Mutating a nanobody against an extensin family protein

The target is an extensin family protein from Rhodobacterales.

Target sequence: MSAIPGKIKGCGVENPVSVTSVAGIPLSRAATMDCNTAITLHNWVEKGVKPAVGRLGGGVARIDVISGYSCRTRNNQKGKRISEHGKGKAVDISGITLANGVSISVLKGWNSKAQGKLLRAMHQSACGPFGTVLGPSANSFHRDHFHFDTAKYRSGSYCK

Starting nanobody, numbered sequentially along its chain: EVQLVESGGGVVQPGGSLRLSCAASGSTFNIIMMAWYRQAPGKQRELVALIYNDGGTMSADSVKGRFTISRVNAKDTVYLQMNSLRPEDTALYYCYMMKILRRHLVEYWGQGTLVTVSS

The two are predicted to dock like this:
Amino acid sequence: MSAIPGKIKGCGVENPVSVTSVAGIPLSRAATMDCNTAITLHNWVEKGVKPAVGRLGGGVARIDVISGYSCRTRNNQKGKRISEHGKGKAVDISGITLANGVSISVLKGWNSKAQGKLLRAMHQSACGPFGTVLGPSANSFHRDHFHFDTAKYRSGSYCK
Amino acid sequence: EVQLVESGGGVVQPGGSLRLSCAASGSTFNIIMMAWYRQAPGKQRELVALIYNDGGTMSADSVKGRFTISRVNAKDTVYLQMNSLRPEDTALYYCYMMKILRRHLVEYWGQGTLVTVSS
């Protein structure tokens, strides 16, 4: 397996994989990440997403992904550290699509009665498997997606 | 490129045991994990147990203590030992493999083997 060399200091992925599906569920777009992050995403879909959705709308049919690997600073802010996306350790999730075609997005669903409960269950289930779990309650940069990364800055998960 | 062939399914009485096997053929290097999934009529496919390339395992809570996944012969065959079977274990059981192929994470599924637990 070939590493992805970084264009900027702090970027690059040693064991990259392109991921188009996990746990039998397609991603809305291919996302590049390290193997550990892909395995963690697989386990999150199995133990978090599928149970939270259950049979609603025929079950989960797609994970709506914004990005995996991207060589940029955190929140694209000047002077900040390179984000975990630049190390292949992060994935941004904008929502899910159900088998009946219904889309449940973080942006539109987080503060709705029924969809918000589901999205919060999905978000909370990422706590533990991922080291950092951010959503709309973390800051304004995450109002339309979840950020999950496998970086180990601390002994437990940071979940907001 | 990879084909997964399950065997060992059948009809068994409650409390009985079965051992499923899954033989992988084709290119079997760079395996990340293998697993057993099941799908009962009218239900979604669910993970039963998995085994990572390093030998670590995980099981669904519904089968903990009753089912054991194992692997022998250089990771080409996995087994599911199913003990204390219950009617709710009736399902089509699928073998699953996740591996890396040319920098892509790929998933393979078998055609399934039927397990019926009838009282």

All structures and binding effects here are computed rather than measured, and may be mistaken.

1. In the starting nanobody, our first template, Met33 rests on target His42, Ile100 touches target Met1 and Val17, and Arg103 forms a backbone-to-backbone hydrogen bond with target Ser18. Are M33I, I100Y and R103P together expected to increase affinity? Result: No; a large decrease is expected. The variant has no reliably modelled position on the target. Proline may disturb the backbone pairing, but no single mutation can be blamed.

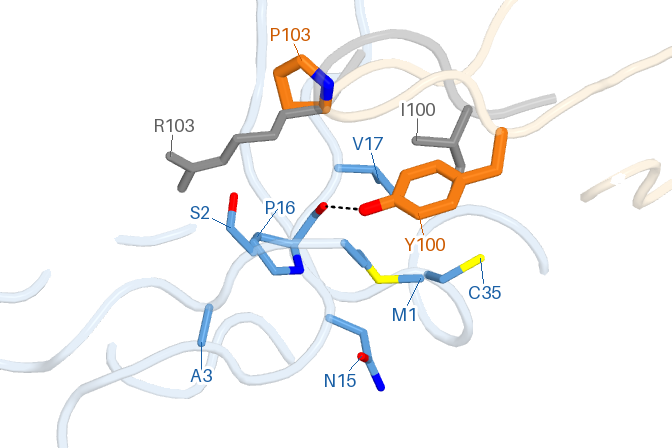
R103P and I100Y near target Met1, Pro16 and Val17, with old side chains gray, new ones orange and target residues blue. The close-ups each come from a single predicted structure, whose polar contacts are dashed; some don't hold up in repeat predictions, and the text doesn't count them.

2. Binder Arg103, in CDR3, holds target Ser18 through its backbone. In which direction does R103Y push binding? Result: Nowhere much; predicted binding stays put, and so does the template. Tyr103 keeps the backbone bond, touches target Met1 and Ser2, and hydrogen-bonds to the latter. Extra contacts at this end of the target apparently add little.

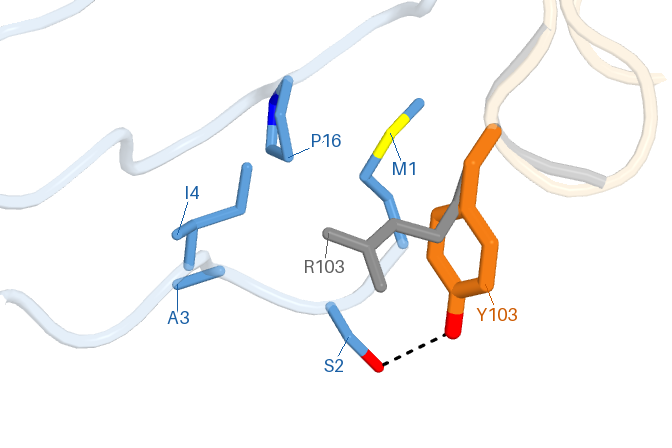
R103Y beside target Met1, Ser2 and Pro16.

3. Binder His104 lies against target Ser18. Would the nanobody bind better or worse after H104K? Result: Neither; the prediction is similar, and we keep the template. Lys104 only grazes Ser18, while binder Ile32 picks up target Cys35. The histidine's contact is probably a minor one.

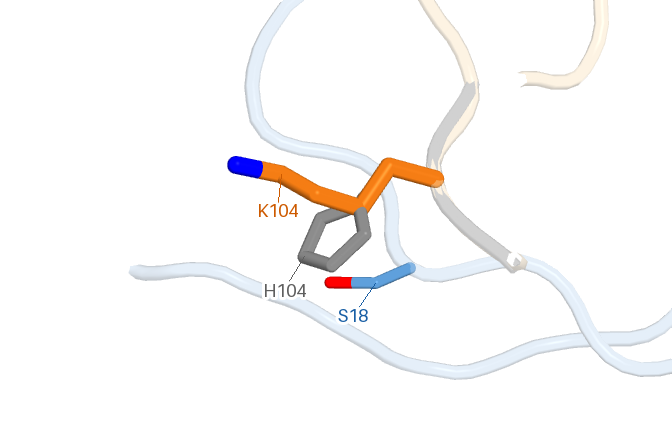
H104K next to target Ser18.

4. Binder Glu107 hydrogen-bonds to target Ser21 and the backbone of Ala23 and Gly24, and touches Val22. Binder Ile100 meets target Met1 and Val17, and binder Arg103 pairs with target Ser18. Suppose I100V, R103K and E107Q were present. Would this become a poorer binder? Result: Yes, a poorer one is predicted. No dependable complex emerges. Backbone NH groups generally suit a carboxylate, so losing that charge may matter, though E107Q is not tested alone.

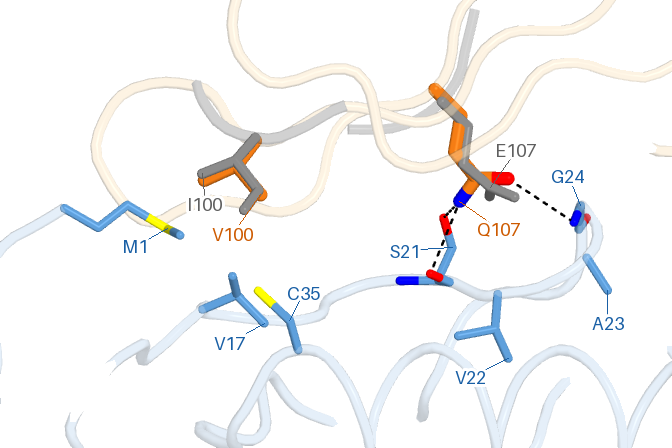
E107Q and I100V with target Val17 and Ser21 through Gly24.

5. Binder Met98, in CDR3, leans on target His42. Is M98S expected to increase affinity? Result: No; a steep decrease is expected. How this variant would sit is uncertain. Small, polar serine probably cannot cover the histidine ring as methionine does.

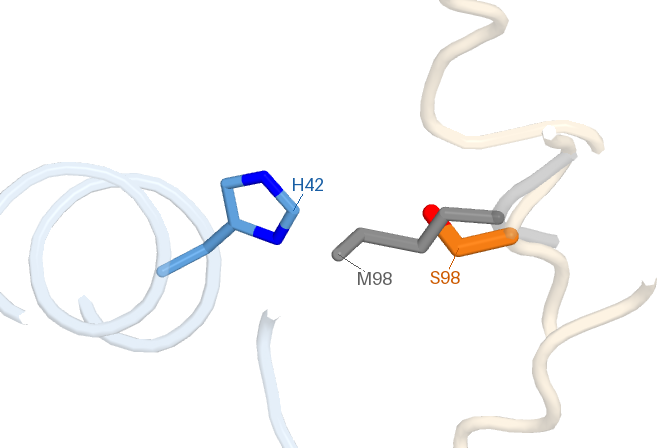
M98S opposite target His42.

6. Binder Tyr52 touches target Ile39 and hydrogen-bonds to Asn43, binder Tyr96 brushes target Ala23 and His42, and binder Glu107 engages target Ser21 through Gly24. In which direction do Y52D, Y96M and E107D push binding? Result: Downward, by prediction. The new contacts cannot be trusted. Two aromatic rings are gone and the acid at 107 has a shorter reach; any of these could contribute.

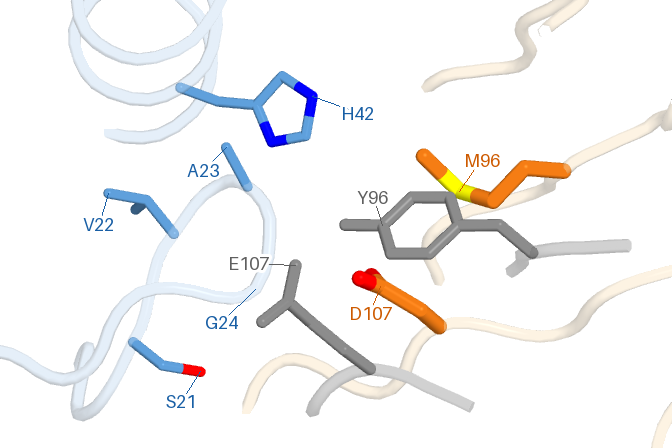
E107D and Y96M near target Ser21 through Gly24 and His42.

7. Binder Leu105 nestles against target Val17 and Val19 and, like binder Arg103, pairs with the backbone of target Ser18. Binder Met33 contacts target His42. Would the nanobody bind better or worse after M33P, R103Q and L105D? Result: Far worse, according to the prediction. No clear binding arrangement is found. An acid against the valines, or a proline constraining CDR1, might be responsible.

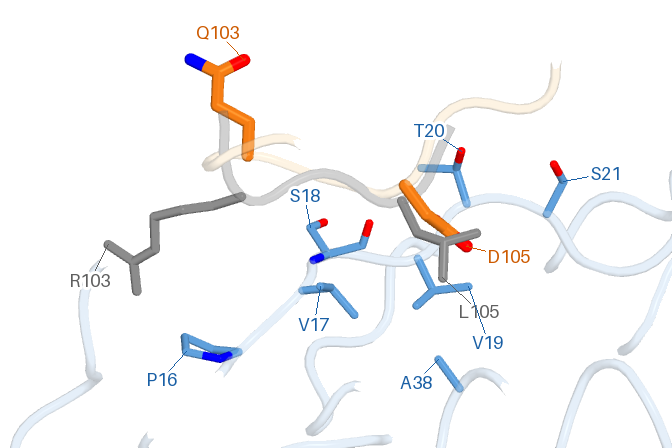
R103Q and L105D, overlaid on the template's pose, near target Val17, Ser18 and Val19.

8. Stay with binder Leu105, which covers target Val17 and Val19 and bonds to Ser18. Suppose L105E alone were present. Would this become a poorer binder? Result: Yes, a much poorer one is predicted. The variant cannot be placed with confidence. Burying a carboxylate against nonpolar side chains is costly, which suggests that this position needs a hydrophobic residue.

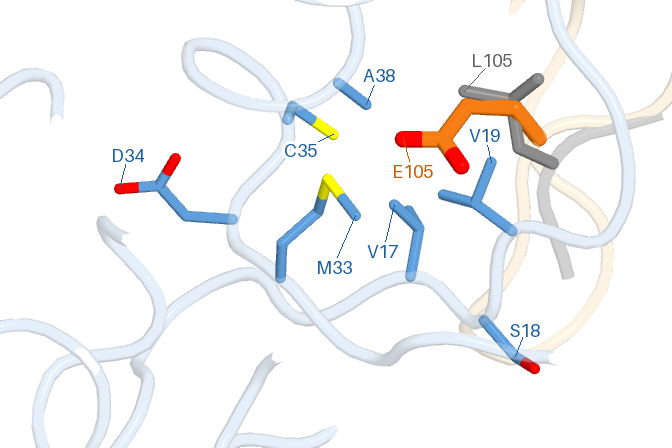
L105E, overlaid on the template's pose, among target Val17, Val19 and Ala38.

9. Binder Ile100, in CDR3, sits against target Met1 and Val17. Is I100K expected to increase affinity? Result: Yes, an increase is expected, and this variant becomes the template. Lys100 touches the same two residues. Elsewhere, binder Met58 gains contact with target Lys47, and binder His104 leaves target Ser18. Lysine's carbon chain may preserve the packing while its charged tip stays in water, but the contacts do not clearly explain the gain.

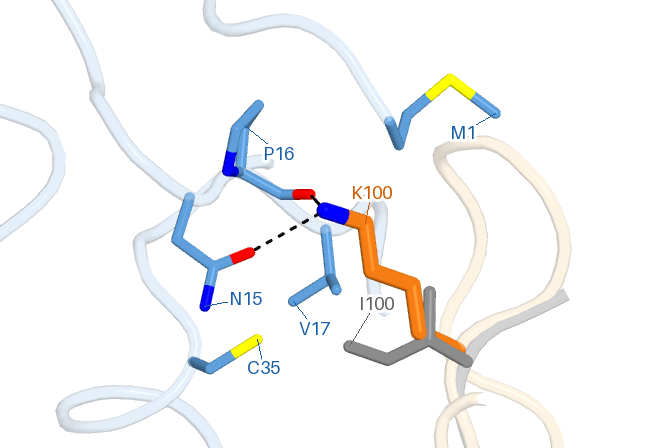
I100K beside target Met1, Asn15 and Val17.

10. The template now has Lys100 against target Met1 and Val17. In which direction does K100E push binding? Result: Sharply downward, in the prediction. Glu100 makes no consistent contact with the target. Since both isoleucine and lysine fit here, the negative charge is a plausible cause.

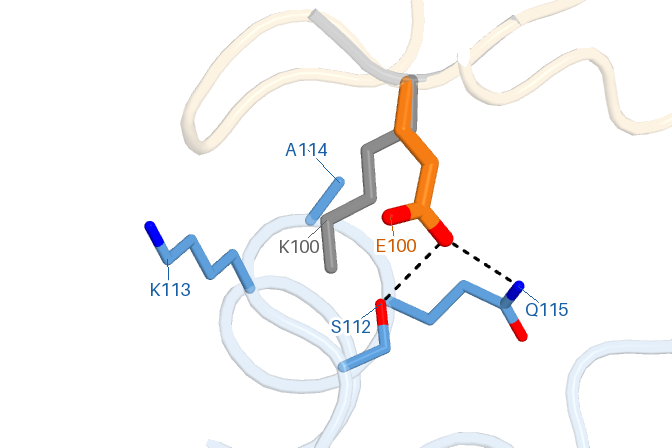
K100E, with the template overlaid on the variant's pose, near target Ser112 through Gln115.

11. Binder Leu105 uses its side chain on target Val17 and Val19 and its backbone on target Ser18. Would the nanobody bind better or worse after L105P? Result: Much worse, as modelled. There is no convincing complex to inspect. Proline lacks both a backbone NH and leucine's reach, so it could spoil both interactions.

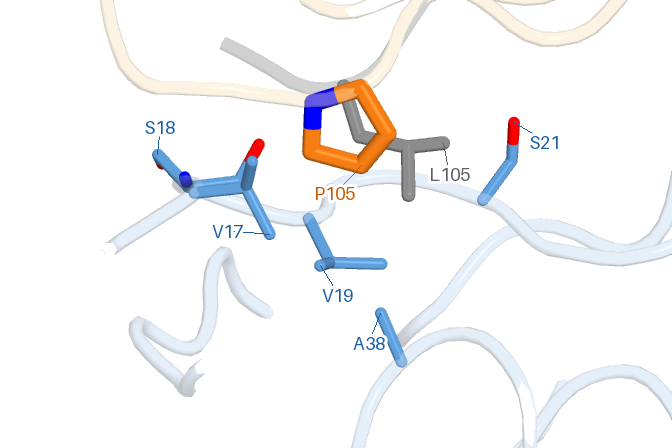
L105P, overlaid on the template's pose, facing target Val17, Ser18 and Val19.

12. Binder Met58 touches target Lys47, and binder Lys100 touches target Met1 and Val17. In this template, Arg103 contacts target Met1 and bonds to the backbones of Ala3 and Ser18. Suppose M58K, K100I and R103N were present. Would this become a poorer binder? Result: Yes, a far poorer one is expected. Lys58 merely skims target Asn43, Ile100 retains only Val17, and Asn103 only Ser18, which binder His104 touches again. Undoing I100K probably costs something, and target Lys47 may repel the new lysine.

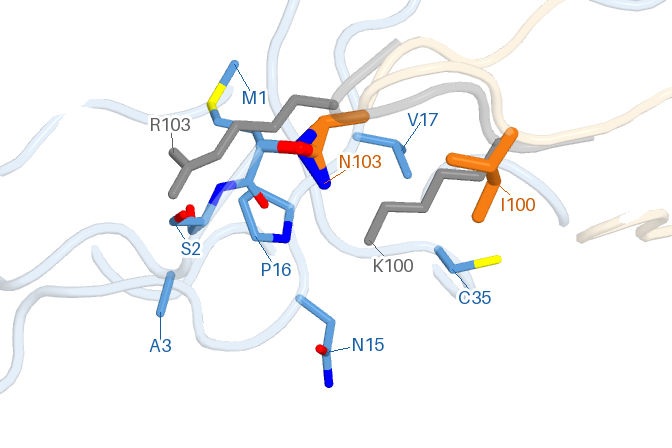
R103N and K100I around target Met1, Ala3 and Val17.

13. Binder Tyr52, in CDR2, lies on target Ile39 and hydrogen-bonds to target Asn43. Is Y52F expected to increase affinity? Result: No; a large decrease is expected. The variant's placement is unresolved. Only the hydroxyl is removed, which suggests that its polarity or hydrogen bonding matters in this template.

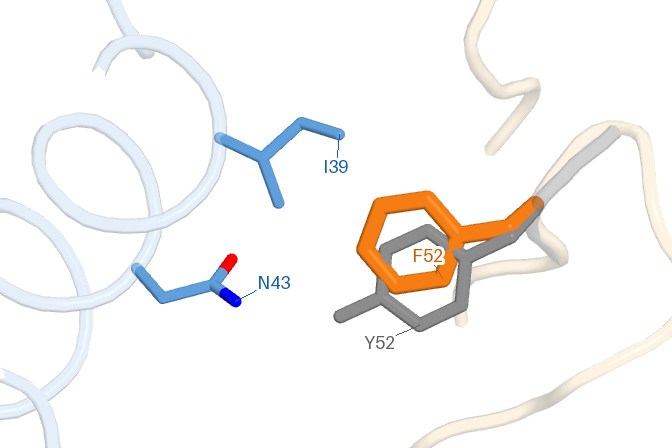
Y52F, overlaid on the template's pose, by target Ile39 and Asn43.

14. Binder Met33 meets target His42, binder Lys100 meets target Met1 and Val17, and binder Arg103 reaches target Met1, Ala3 and Ser18. In which direction do M33L, K100I and R103K push binding? Result: Downward, as computed. Leu33 finds no lasting contact, and Ile100 keeps only Val17. Lys103 touches target Ser2 and retains the bond to Ser18, against which binder His104 settles again. Losing Lys100 is a reasonable suspect, given variant 9.

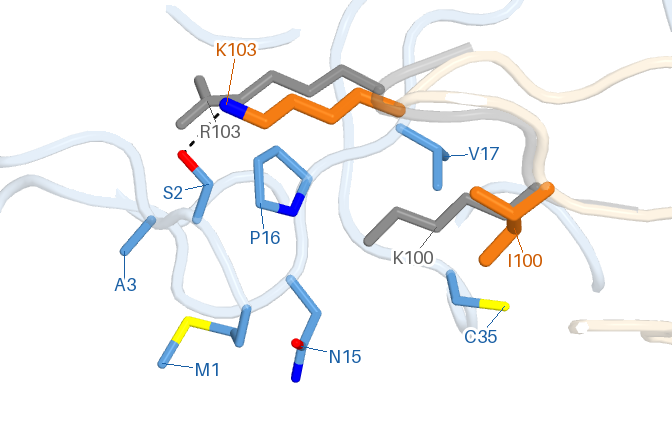
R103K and K100I near target Met1, Ser2 and Val17.

15. Return to binder Met98 and its contact with target His42. Would the nanobody bind better or worse after M98V? Result: Far worse, the prediction says. Modelling gives no trustworthy complex. Valine is hydrophobic yet fares poorly, as serine does, so methionine's length and flexibility probably count.

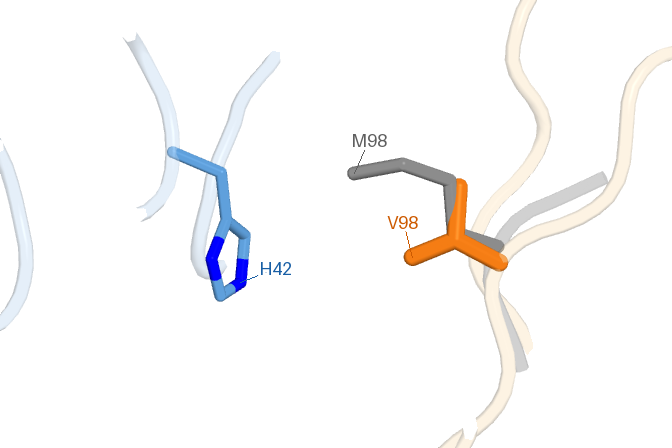
M98V opposite target His42.

16. Binder Ile32, in CDR1, touches Ile39 on a target helix. Suppose I32L were present. Would this become a poorer binder? Result: No, a better one is predicted, and it becomes the template. Leu32 spans target Cys35 and Ile39, and binder Leu105 gains target Ala38. Moving the side chain's branch outward seems to improve the fit against the helix.

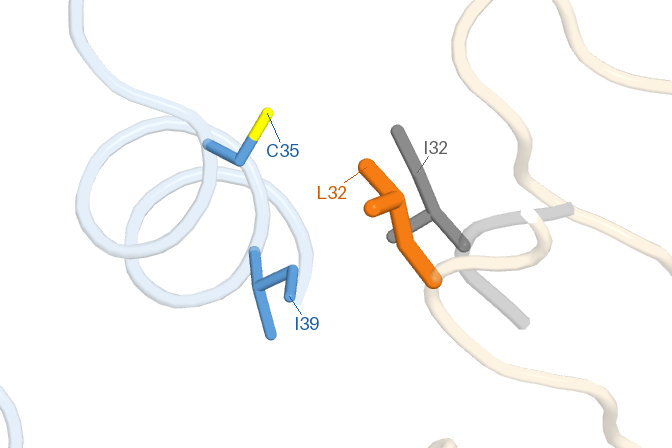
I32L against target Cys35 and Ile39.

17. In this template, Met33 rests on target His42, Gly56 in CDR2 has no regular partner, and Arg103 pairs with the backbone of target Ser18. Are M33L, G56S and R103M expected to increase affinity? Result: Yes, an increase is expected, and all three are carried forward. Leu33 keeps His42, and Ser56 still has no regular partner. Met103 retains the backbone bond and adds target Ile4 and Pro16, while binder Lys100 gains a hydrogen bond to target Asn15. Methionine plausibly suits that nonpolar patch, but the three effects cannot be separated.

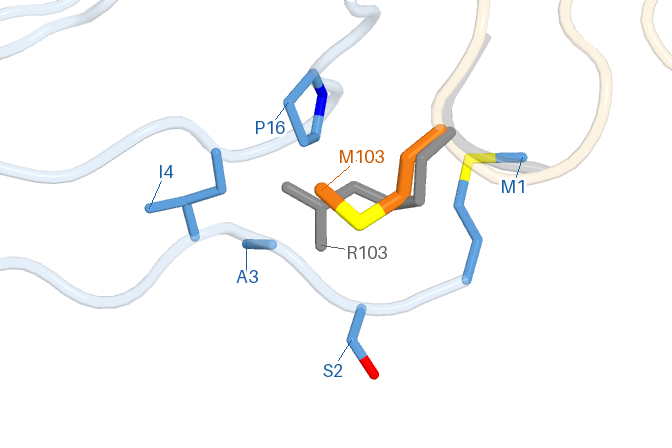
R103M beside target Ile4 and Pro16.

The best design is variant 17, which carries I32L, M33L, G56S, I100K and R103M. It is predicted to bind far better than the starting nanobody, through a confidently modelled interface.

Final sequence: EVQLVESGGGVVQPGGSLRLSCAASGSTFNILLMAWYRQAPGKQRELVALIYNDGSTMSADSVKGRFTISRVNAKDTVYLQMNSLRPEDTALYYCYMMKKLRMHLVEYWGQGTLVTVSS

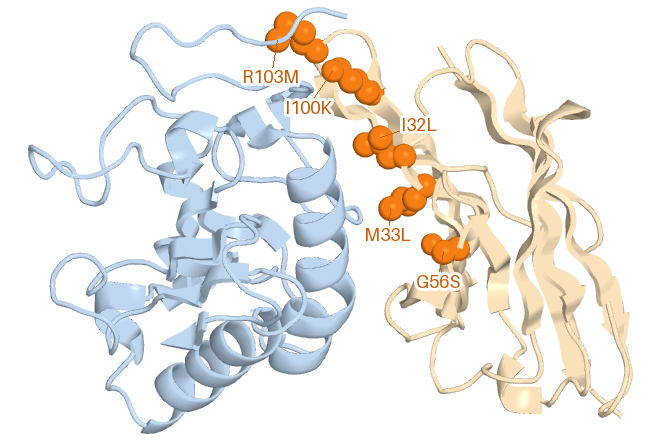
The whole final complex, with the target pale blue, the binder pale orange and side chains that differ from the start as orange spheres.

What, then, does this target want? Along its strand from Pro16 to Val19, the predictions favor a CDR3 that pairs with target Ser18 through the backbones of binder positions 103 and 105. They favor hydrophobic leucine at 105, and lysine over isoleucine or glutamate at 100. Position 103 is more tolerant, accommodating arginine, tyrosine or methionine. Binder Glu107 holds target Ser21 through Gly24, although its role is never isolated.

Against the target helix bearing Ile39 and His42, the predictions favor leucine at binder position 32, leucine or methionine at 33, a long methionine at 98, and tyrosine at 52, even though its bond to target Asn43 is absent from the final model. Binder framework residues Tyr37 and Leu47 contact target Glu46 but remain untested. The clearest things to avoid, each predicted to weaken binding greatly by itself, are glutamate at binder position 100 or 105, proline at 105, a short side chain at 98, and loss of the hydroxyl at 52.